The target is a bacterial protein containing a DUF3313 domain. Its binding site spans strands, a neighbouring helix and several loops, mixing hydrophobic side chains with charges of both signs.

Target sequence: MQRVRTTLFLAFALVNSGCLSTILGTKENKSKDYHMPAPGRGWDTIDPAEADAAYRNEKDNAILNISSTCGEERFRSLEELTKVVLRQLPDNTVSAPSRPMTIGGHPGLVTDAKGTVDGEDLDVRVAVVRSPKCIYDIILAGRKLDSSSQLAFDTALAGFSEGSKR

The starting minibinder has 69 residues and meets the site mainly through its third helix: MTLKEMLEELAEAASETEYPEEAYKKIMERVEDYLDNGGKSNSSSGVSFLDLAVLLLVMMTQYQRRARQ

Structure prediction before any mutation:
Amino acid sequence: MQRVRTTLFLAFALVNSGCLSTILGTKENKSKDYHMPAPGRGWDTIDPAEADAAYRNEKDNAILNISSTCGEERFRSLEELTKVVLRQLPDNTVSAPSRPMTIGGHPGLVTDAKGTVDGEDLDVRVAVVRSPKCIYDIILAGRKLDSSSQLAFDTALAGFSEGSKR
Amino acid sequence: MTLKEMLEELAEAASETEYPEEAYKKIMERVEDYLDNGGKSNSSSGVSFLDLAVLLLVMMTQYQRRARQ
């Protein structure tokens, strides 16, 4: 019941569920027609949970993931799409303007942000790519992102493609 | 903001899904894994703080992108 969503769930917590991304959204809202290369040395594939794919660099203490959404949200501007991601980062601050970029032949926007969770700093670099079919969110996150993590992010963007090989 | 507060926001979002009880349990299972493993050691035992924070950020983003459909 939508009207009581806040009160009921503060008081009770008995739930069994399958995949959270399926439960929280439509079952067929992900793209089946894209590729992004794994970031390579130093990065291990991890359970993507709610993303499409995810990788962790233990040495750099960073996570790279990609998620796709193939619904009506794709008609929003890249700026609006980026704000949705940044809003989820508590205490977020953006120190430089977002950078337009062509990613896999499609319009994209890259934004760096910082935030805090439980008093701990978190650095985030977000790319949102919008094709006629889907939105792709590519997120690099870490306690302090360095040039090696940023290079892995840039390399992944350079290899990203939808529907056709590059 | 705290991880608990982020989880509570996700729980509210889950109340609007077809399977709200299942969604909430899955969220709580990830939290329990963190508390049992990640809070004790960041390199040798499962989900870390970073993993959970990123998971929650991604889950809410995915919900927001789909909530209009």
């Amino acid at each position: 019941m939508q009207r009581v969503r806040t009160t009921l769930f503060l008081a009770f917590a008995l739930v069994n569920s399958g995949c959270l991304s399926t439960i929280l959204g439509t079952k067929e809202n992900k793209s089946k027609d894209y590729h992004m290369p794994a970031p390579g040395r130093g990065w291990d594939t991890i359970d993507p949970a709610e993303a499409d794919a995810a990788y962790r660099n233990e040495k750099d203490n960073a996570i790279l993931n990609i998620s796709s959404t193939c619904g009506e949200e794709r008609f929003r501007s890249l700026e609006e799409l980026t704000k949705v991601v940044l809003r989820q980062l508590p205490d977020n601050t953006v120190s430089a303007p977002s950078r337009p970029m062509t990613i896999g032949g499609h319009p994209g926007l890259v934004t760096d942000a910082k935030g805090t969770v439980d008093g701990e700093d978190l650095d985030v670099r977000v790319a949102v790519v919008r094709s006629p079919k889907c939105i792709y969110d590519i997120i690099l996150a870490g306690r302090k992102l360095d040039s090696s993590s940023q290079l892995a992010f840039d390399t992944a963007l350079a290899g990203f493609s939808e529907g056709s090989k590059r | 903001m705290t991880l608990k507060e982020m989880l509570e926001e996700l729980a509210e979002a889950a109340s609007e899904t077809e399977y709200p009880e299942e969604a909430y349990k899955k969220i709580m299972e990830r939290v329990e894994d963190y508390l049992d493993n990640g809070g004790k050691s960041n390199s040798s035992s499962g989900v870390s703080f970073l993993d959970l924070a990123v998971l929650l950020l991604v889950m809410m983003t995915q919900y927001q992108r789909r909530a209009r459909q």

All structures here are computed rather than measured, so every effect on binding is a prediction. Each mutant is compared with the reference, the best design so far. Edited residues belong to the binder, and the residues they touch belong to the target.

## Mutant 1

We begin with E21L, E22Q, V58E and Q69A. Val58 rests on target Glu50 and Ala51, Gln69 meets Gly71, and the two glutamates make little or no contact. What happens to predicted affinity?

Nothing discernible, so the reference stays. The pose shifts, Leu21 and Gln22 reach target Glu50, and Glu58 hydrogen-bonds to Ser67 and the Ala51 backbone. Burying a charge may cost what these contacts earn.

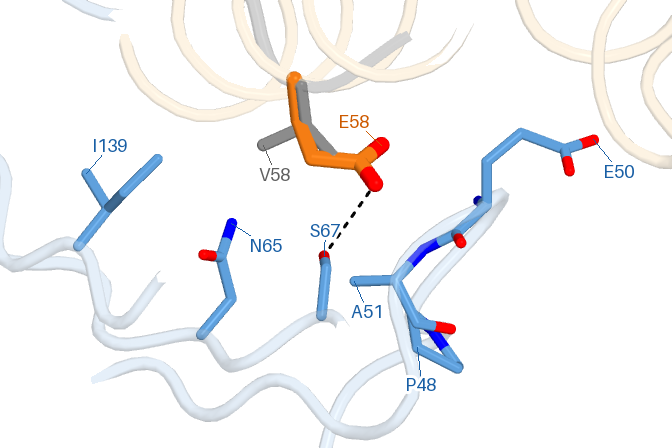
V58E near target Glu50, Ala51 and Ser67, with the old side chain gray, the new one orange and target residues blue. The close-ups each come from a single predicted structure, whose polar contacts are dashed; the description keeps to bonds found in a majority of the models.

## Mutant 2

Next come M60F and R65E. Met60 lies against target Gln88, while Arg65 forms salt bridges with Glu73 and Asp137 and a hydrogen bond to the Leu81 backbone. Is modelled binding tightened or loosened?

Greatly loosened, by the look of it. No reliable pose emerges, so we cannot read new contacts. Placing a negative charge between two target carboxylates is the likely trouble, though the phenylalanine may contribute.

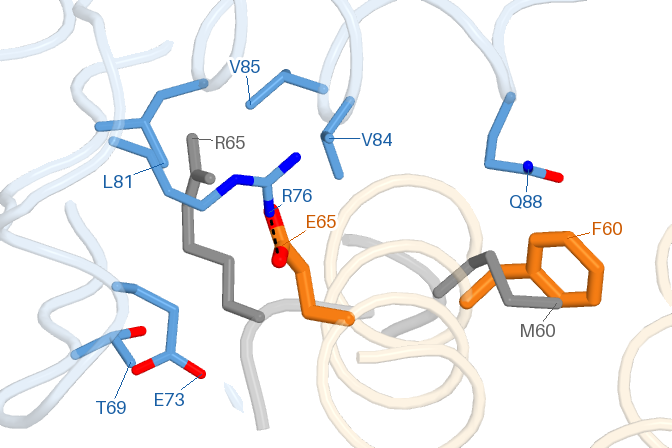
R65E and M60F with target Glu73, Leu81 and Gln88.

## Mutant 3

Take K4R and D51E. Lys4 has no lasting contact, while Asp51 pairs with target Arg56 and touches Ile63. In which direction do they push predicted binding?

Upward, and both edits enter the reference. Arg4 stays off the target. In a shifted pose, Glu51 keeps the Arg56 salt bridge and leans on Ile46. Its extra methylene plausibly lets it pack and pair its charge together.

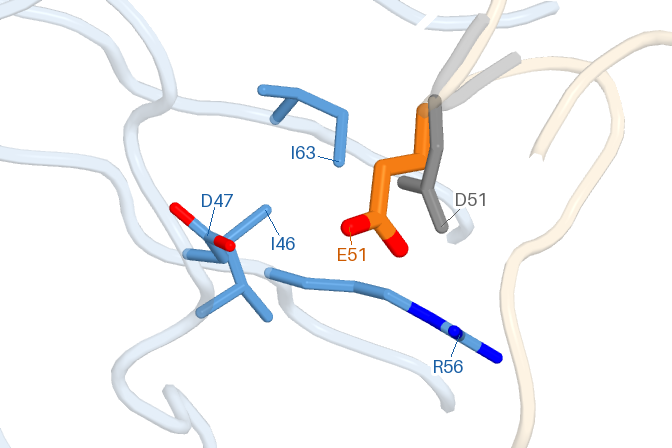
D51E with target Ile46, Arg56 and Ile63.

## Mutant 4

Now try E18Q, F49L and L57I. Glu18 has no steady partner, Phe49 covers target Val117, Asp118 and Glu120, and Leu57 meets Gln88 and Leu89. Is expected affinity left intact?

Yes, and the reference is unchanged. Gln18 grazes target Thr22, Leu49 gives up Val117, and Ile57 keeps both partners. These hydrophobic replacements seem similar enough to serve.

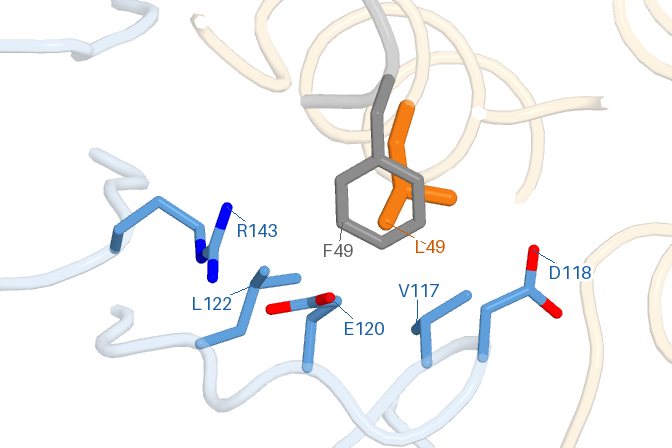
F49L with target Val117, Asp118 and Glu120.

## Mutant 5

Consider E18L, R30K, E51S and T61S. Glu18 and Arg30 contribute little contact, Glu51 pairs with target Arg56, and Thr61 sits on Val85. Are they a predicted help, a hindrance, or neither?

A hindrance. The pose moves, and although Leu18 finds target Leu20 and Ser61 retains Val85, Ser51 hardly reaches Arg56. Binder Lys26 also loses its pairing with target Asp47. The missing salt bridges probably account for the decline.

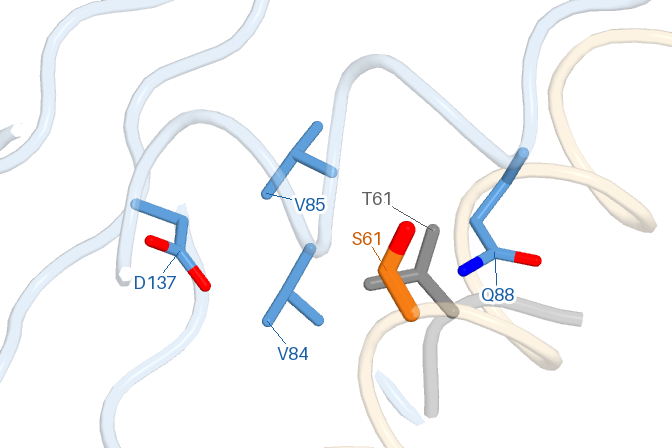
T61S with target Val84, Val85 and Gln88.

## Mutant 6

Here we have E16T, L50M, M59H and T61F. Glu16 has no regular partner, and Leu50 nestles among target Asn61, Ala62, Ile63, Ala141 and Gly142. Met59 touches target Glu50, and Thr61 touches Val85. Is the prediction favourable or unfavourable?

Unfavourable. Met50 trades Ala62, Ile63 and Ala141 for Leu122 and Arg143, while Phe61 extends to Asp137 and Ile139. The ring may crowd Asp137, but we cannot single out one edit.

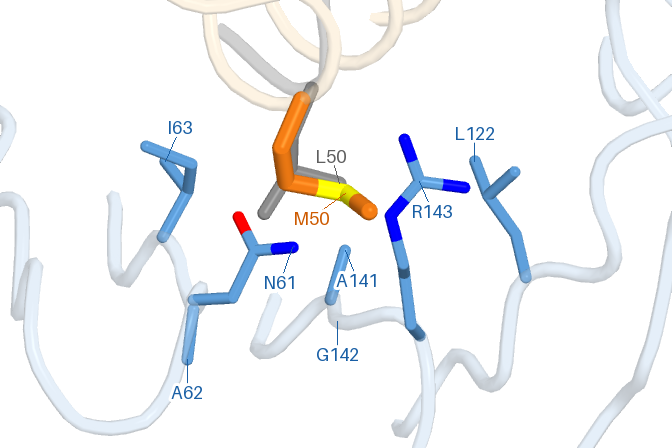
L50M with target Asn61, Ile63, Leu122 and Arg143.

## Mutant 7

Turn to L50E, L55E, M59L and M60A. Leu50 occupies that same niche, Leu55 skims target residues 47 to 49, Met59 touches target Glu50, and Met60 touches Gln88. How does computed affinity respond?

It increases, and all four edits join the reference. Binder Glu50 forms a salt bridge with target Arg143, Glu55 settles on Ala49, and Leu59 and Ala60 keep their partners. Binder Tyr19 also gains a hydrogen bond to target Glu50. The new charge pair is a plausible cause, though it is not tested alone.

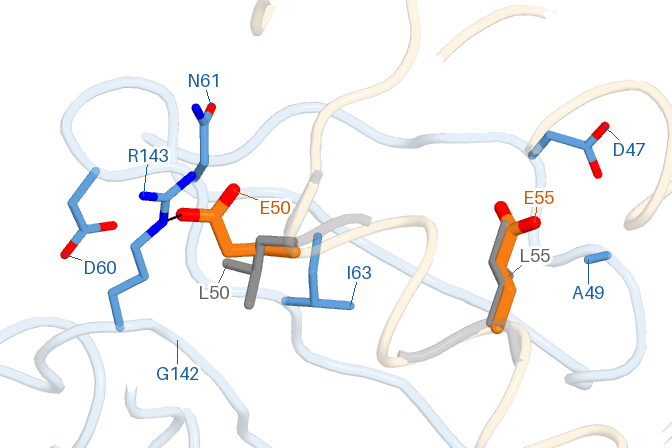
L50E and L55E with target Ala49, Asn61 and Arg143.

## Mutant 8

What about E50A with Q69E? Binder Glu50 contacts target Asn61 and Arg143, while Gln69 brushes Glu72, Glu73 and Arg76. Does predicted binding tighten or loosen?

It appears to loosen. Ala50 loses the salt bridge and scarcely touches its surroundings, and Glu69 only grazes target Glu72. The lost pairing is the likelier reason, although adding an acid near acids could also matter.

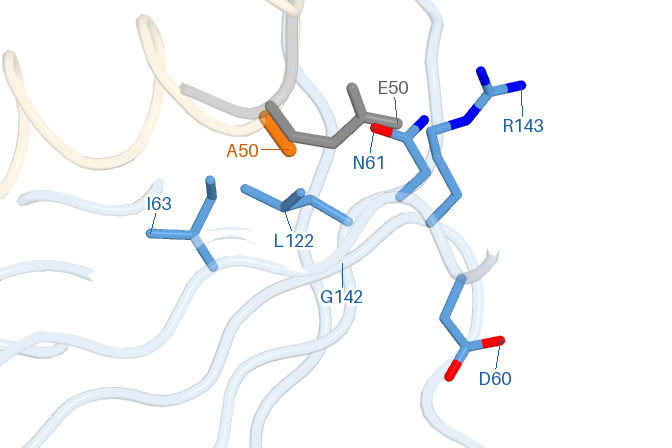
E50A with target Asn61, Ile63 and Arg143.

## Mutant 9

This mutant combines S48T, E55D, Q62V and R66K. Ser48 touches target Asn61, Glu55 touches Ala49, Gln62 has only glancing contacts, and Arg66 lies on Asn29 near the like-charged Lys30. Which way does modelled binding move?

It stays put, as does the reference. All four new residues touch the target only faintly, while binder Arg65 pairs with target Glu73. Either the lost packing matters little or that salt bridge compensates.

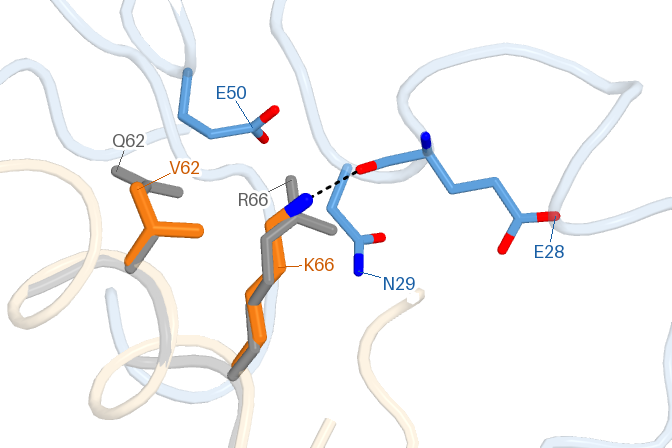
R66K and Q62V near target Glu28, Asn29 and Glu50, with the old binder overlaid on the new pose.

## Mutant 10

Suppose we make F49Y, V58I and L59Y. Phe49 lies across target Val117, Asp118, Glu120 and Arg143, Val58 touches Ala51, and Leu59 touches target Glu50. Does predicted affinity hold?

No, it drops. Yet Tyr49 adds a hydrogen bond to the Val117 backbone, Ile58 gains target Glu50, Asn65 and Ile139, and Tyr59 keeps its partner. The contacts do not explain this result.

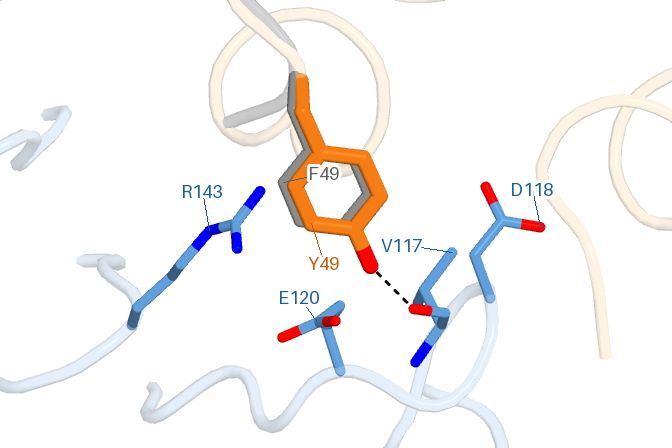
F49Y near target Val117, Asp118, Glu120 and Arg143, with the old binder superimposed on the new pose.

## Mutant 11

Now pair Y19A with L57I. Tyr19 hydrogen-bonds to target Glu50, and Leu57 rests on Leu89. What is your verdict on expected binding: help, hindrance, or neither?

Neither, really, so neither edit is kept. Ala19 loses contact, Ile57 touches both Gln88 and Leu89, and binder Gln62 picks up the backbone of target Glu50. The tyrosine seems dispensable here, perhaps because Gln62 steps in.

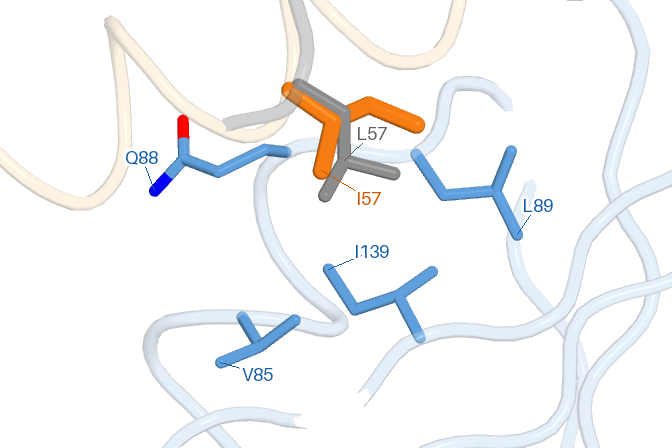
L57I with target Val85, Gln88 and Leu89.

## Mutant 12

Look at E50A together with R68E. Binder Glu50 pairs with target Arg143, while Arg68 has no stable contact. Is this favourable or unfavourable for computed binding?

Unfavourable. Glu68 gains a salt bridge to target Arg76, but Ala50 has none with Arg143. Both mutants carrying E50A decline despite different companion edits, which points toward position 50.

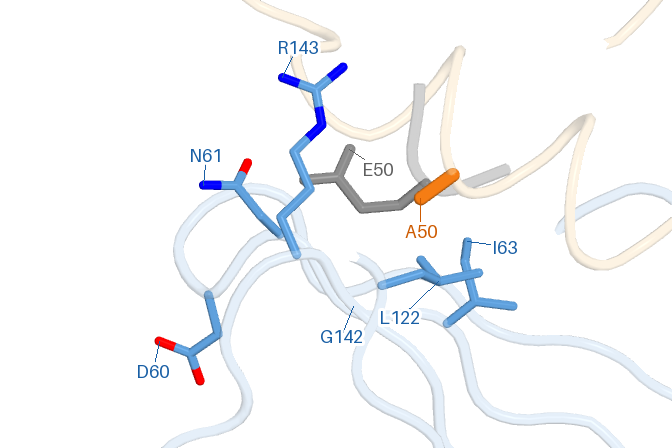
E50A with target Ile63, Leu122 and Arg143.

## Mutant 13

Take E50P, Q64L, R66N and Q69E. Binder Glu50 holds target Arg143, Gln64 touches Val84, Arg66 touches Asn29, and Gln69 skims Glu72, Glu73 and Arg76. What is the effect on predicted affinity?

It decreases. Pro50 sits against target Asn61, Leu122 and Gly142, Leu64 keeps Val84, and Asn66 and Glu69 both hydrogen-bond to Asn29. These contacts apparently cannot replace the Arg143 salt bridge.

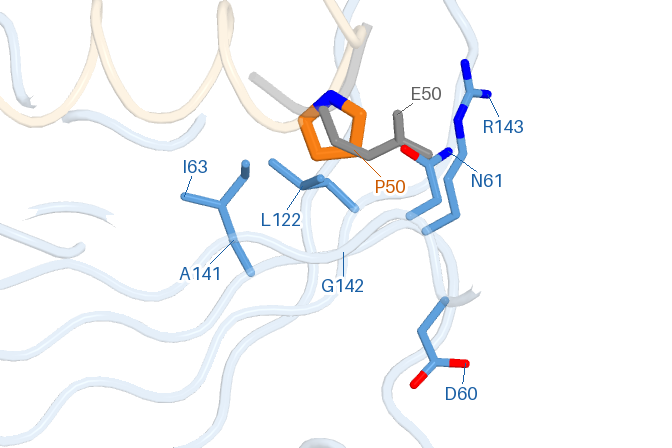
E50P with target Asn61, Leu122, Gly142 and Arg143.

## Mutant 14

Consider L57I, Q62K and R68E. Leu57 touches target Leu89, Gln62 brushes Lys30, Glu50 and others, and Arg68 has no steady partner. Is modelled binding tighter or looser?

Tighter, it seems, and the reference takes all three. Lys62 forms a salt bridge with target Glu28 and hydrogen-bonds to the backbone of target Glu50, despite nearby Lys30. Ile57 adds Gln88, and Glu68 makes a backbone hydrogen bond with Arg76. Since L57I appears in two neutral mutants and R68E in a poorer one, Lys62 is the leading explanation, though the combination may matter.

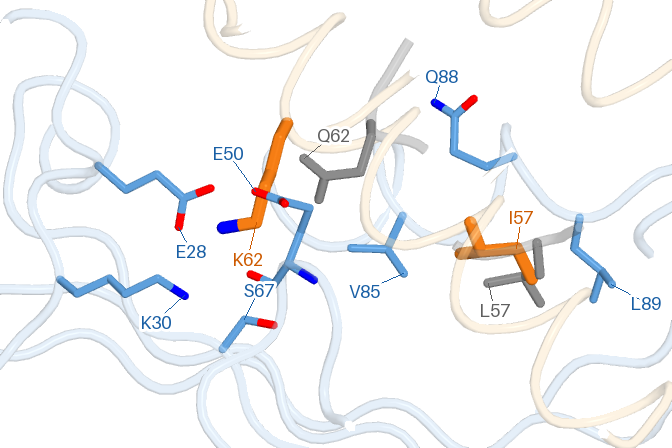
Q62K and L57I with target Glu28, Lys30, Glu50, Gln88 and Leu89.

## Mutant 15

Try E22L and A23G on the second helix. Glu22 makes no persistent contact, and Ala23 sits against target Glu50. Where do they push predicted binding?

Nowhere, and the reference stands. Leu22 grazes target Glu50 and Gly23 makes a backbone hydrogen bond to it, while binder Tyr19 loses its hydrogen bonds to that residue and Glu28. The gains and losses may cancel.

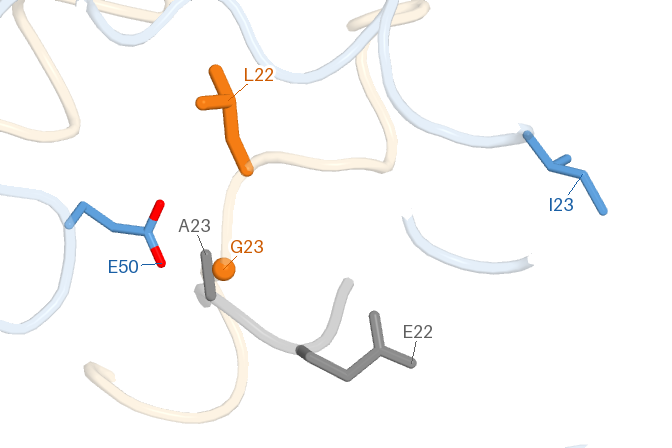
A23G and E22L with target Ile23 and Glu50.

## Mutant 16

Here are K26R and S41T. Lys26 pairs with target Asp47, and Ser41 barely reaches Asn61. Is expected affinity preserved?

Yes, and we keep the reference. Arg26 pairs with target Glu50 instead, while Thr41 remains marginal. Exchanging one salt bridge for another is plausibly an even trade.

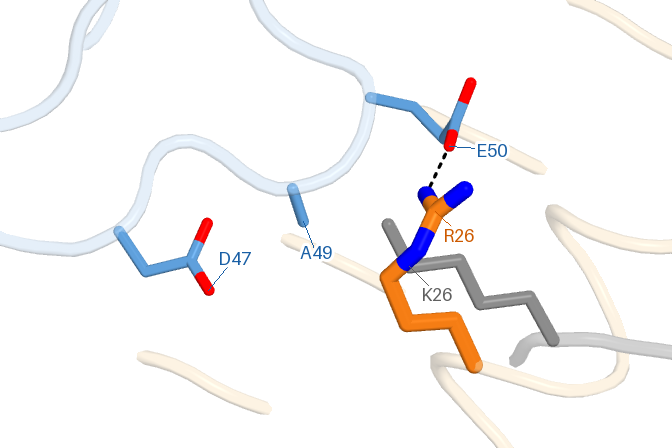
K26R with target Asp47, Ala49 and Glu50.

## What the target wants

The best design is mutant 14, carrying K4R, L50E, D51E, L55E, L57I, M59L, M60A, Q62K and R68E. It is predicted to bind far better than the start, with a confidently modelled interface.

Final sequence: MTLREMLEELAEAASETEYPEEAYKKIMERVEDYLDNGGKSNSSSGVSFEELAVELIVLATKYQRRAEQ

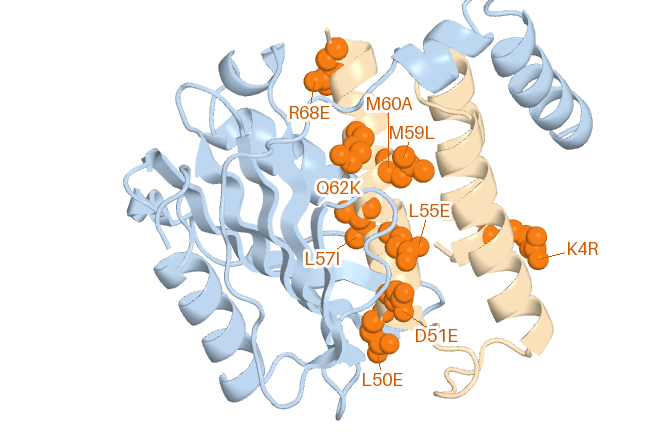
The final complex, with the target pale blue, the binder pale orange and side chains that differ from the start as orange spheres.

The predictions favour matched charges along the binder's third helix: glutamates at 50 and 51 for target Arg143 and Arg56, lysine at 62 for Glu28, and arginine at 65 for Asp137 and Glu73. These assignments are inferences, since every mutant carries several edits.

Around those charges, the models favour modest hydrophobic packing. Binder Phe49, Leu3 and Met6 cover target Val117, Val54 meets Ile63, isoleucine or leucine at 57 meets Leu89, and Thr61 meets Val85. Binder positions 19, 22, 23 and 26 appear more forgiving.

The predictions argue against alanine or proline at binder position 50, serine at 51, and especially the mutant combining Glu65 with Phe60. Mutants with bulkier residues at 49, 58, 59 and 61 also fare worse despite added contacts, so extra bulk is a poorer bet here than a well-placed charge.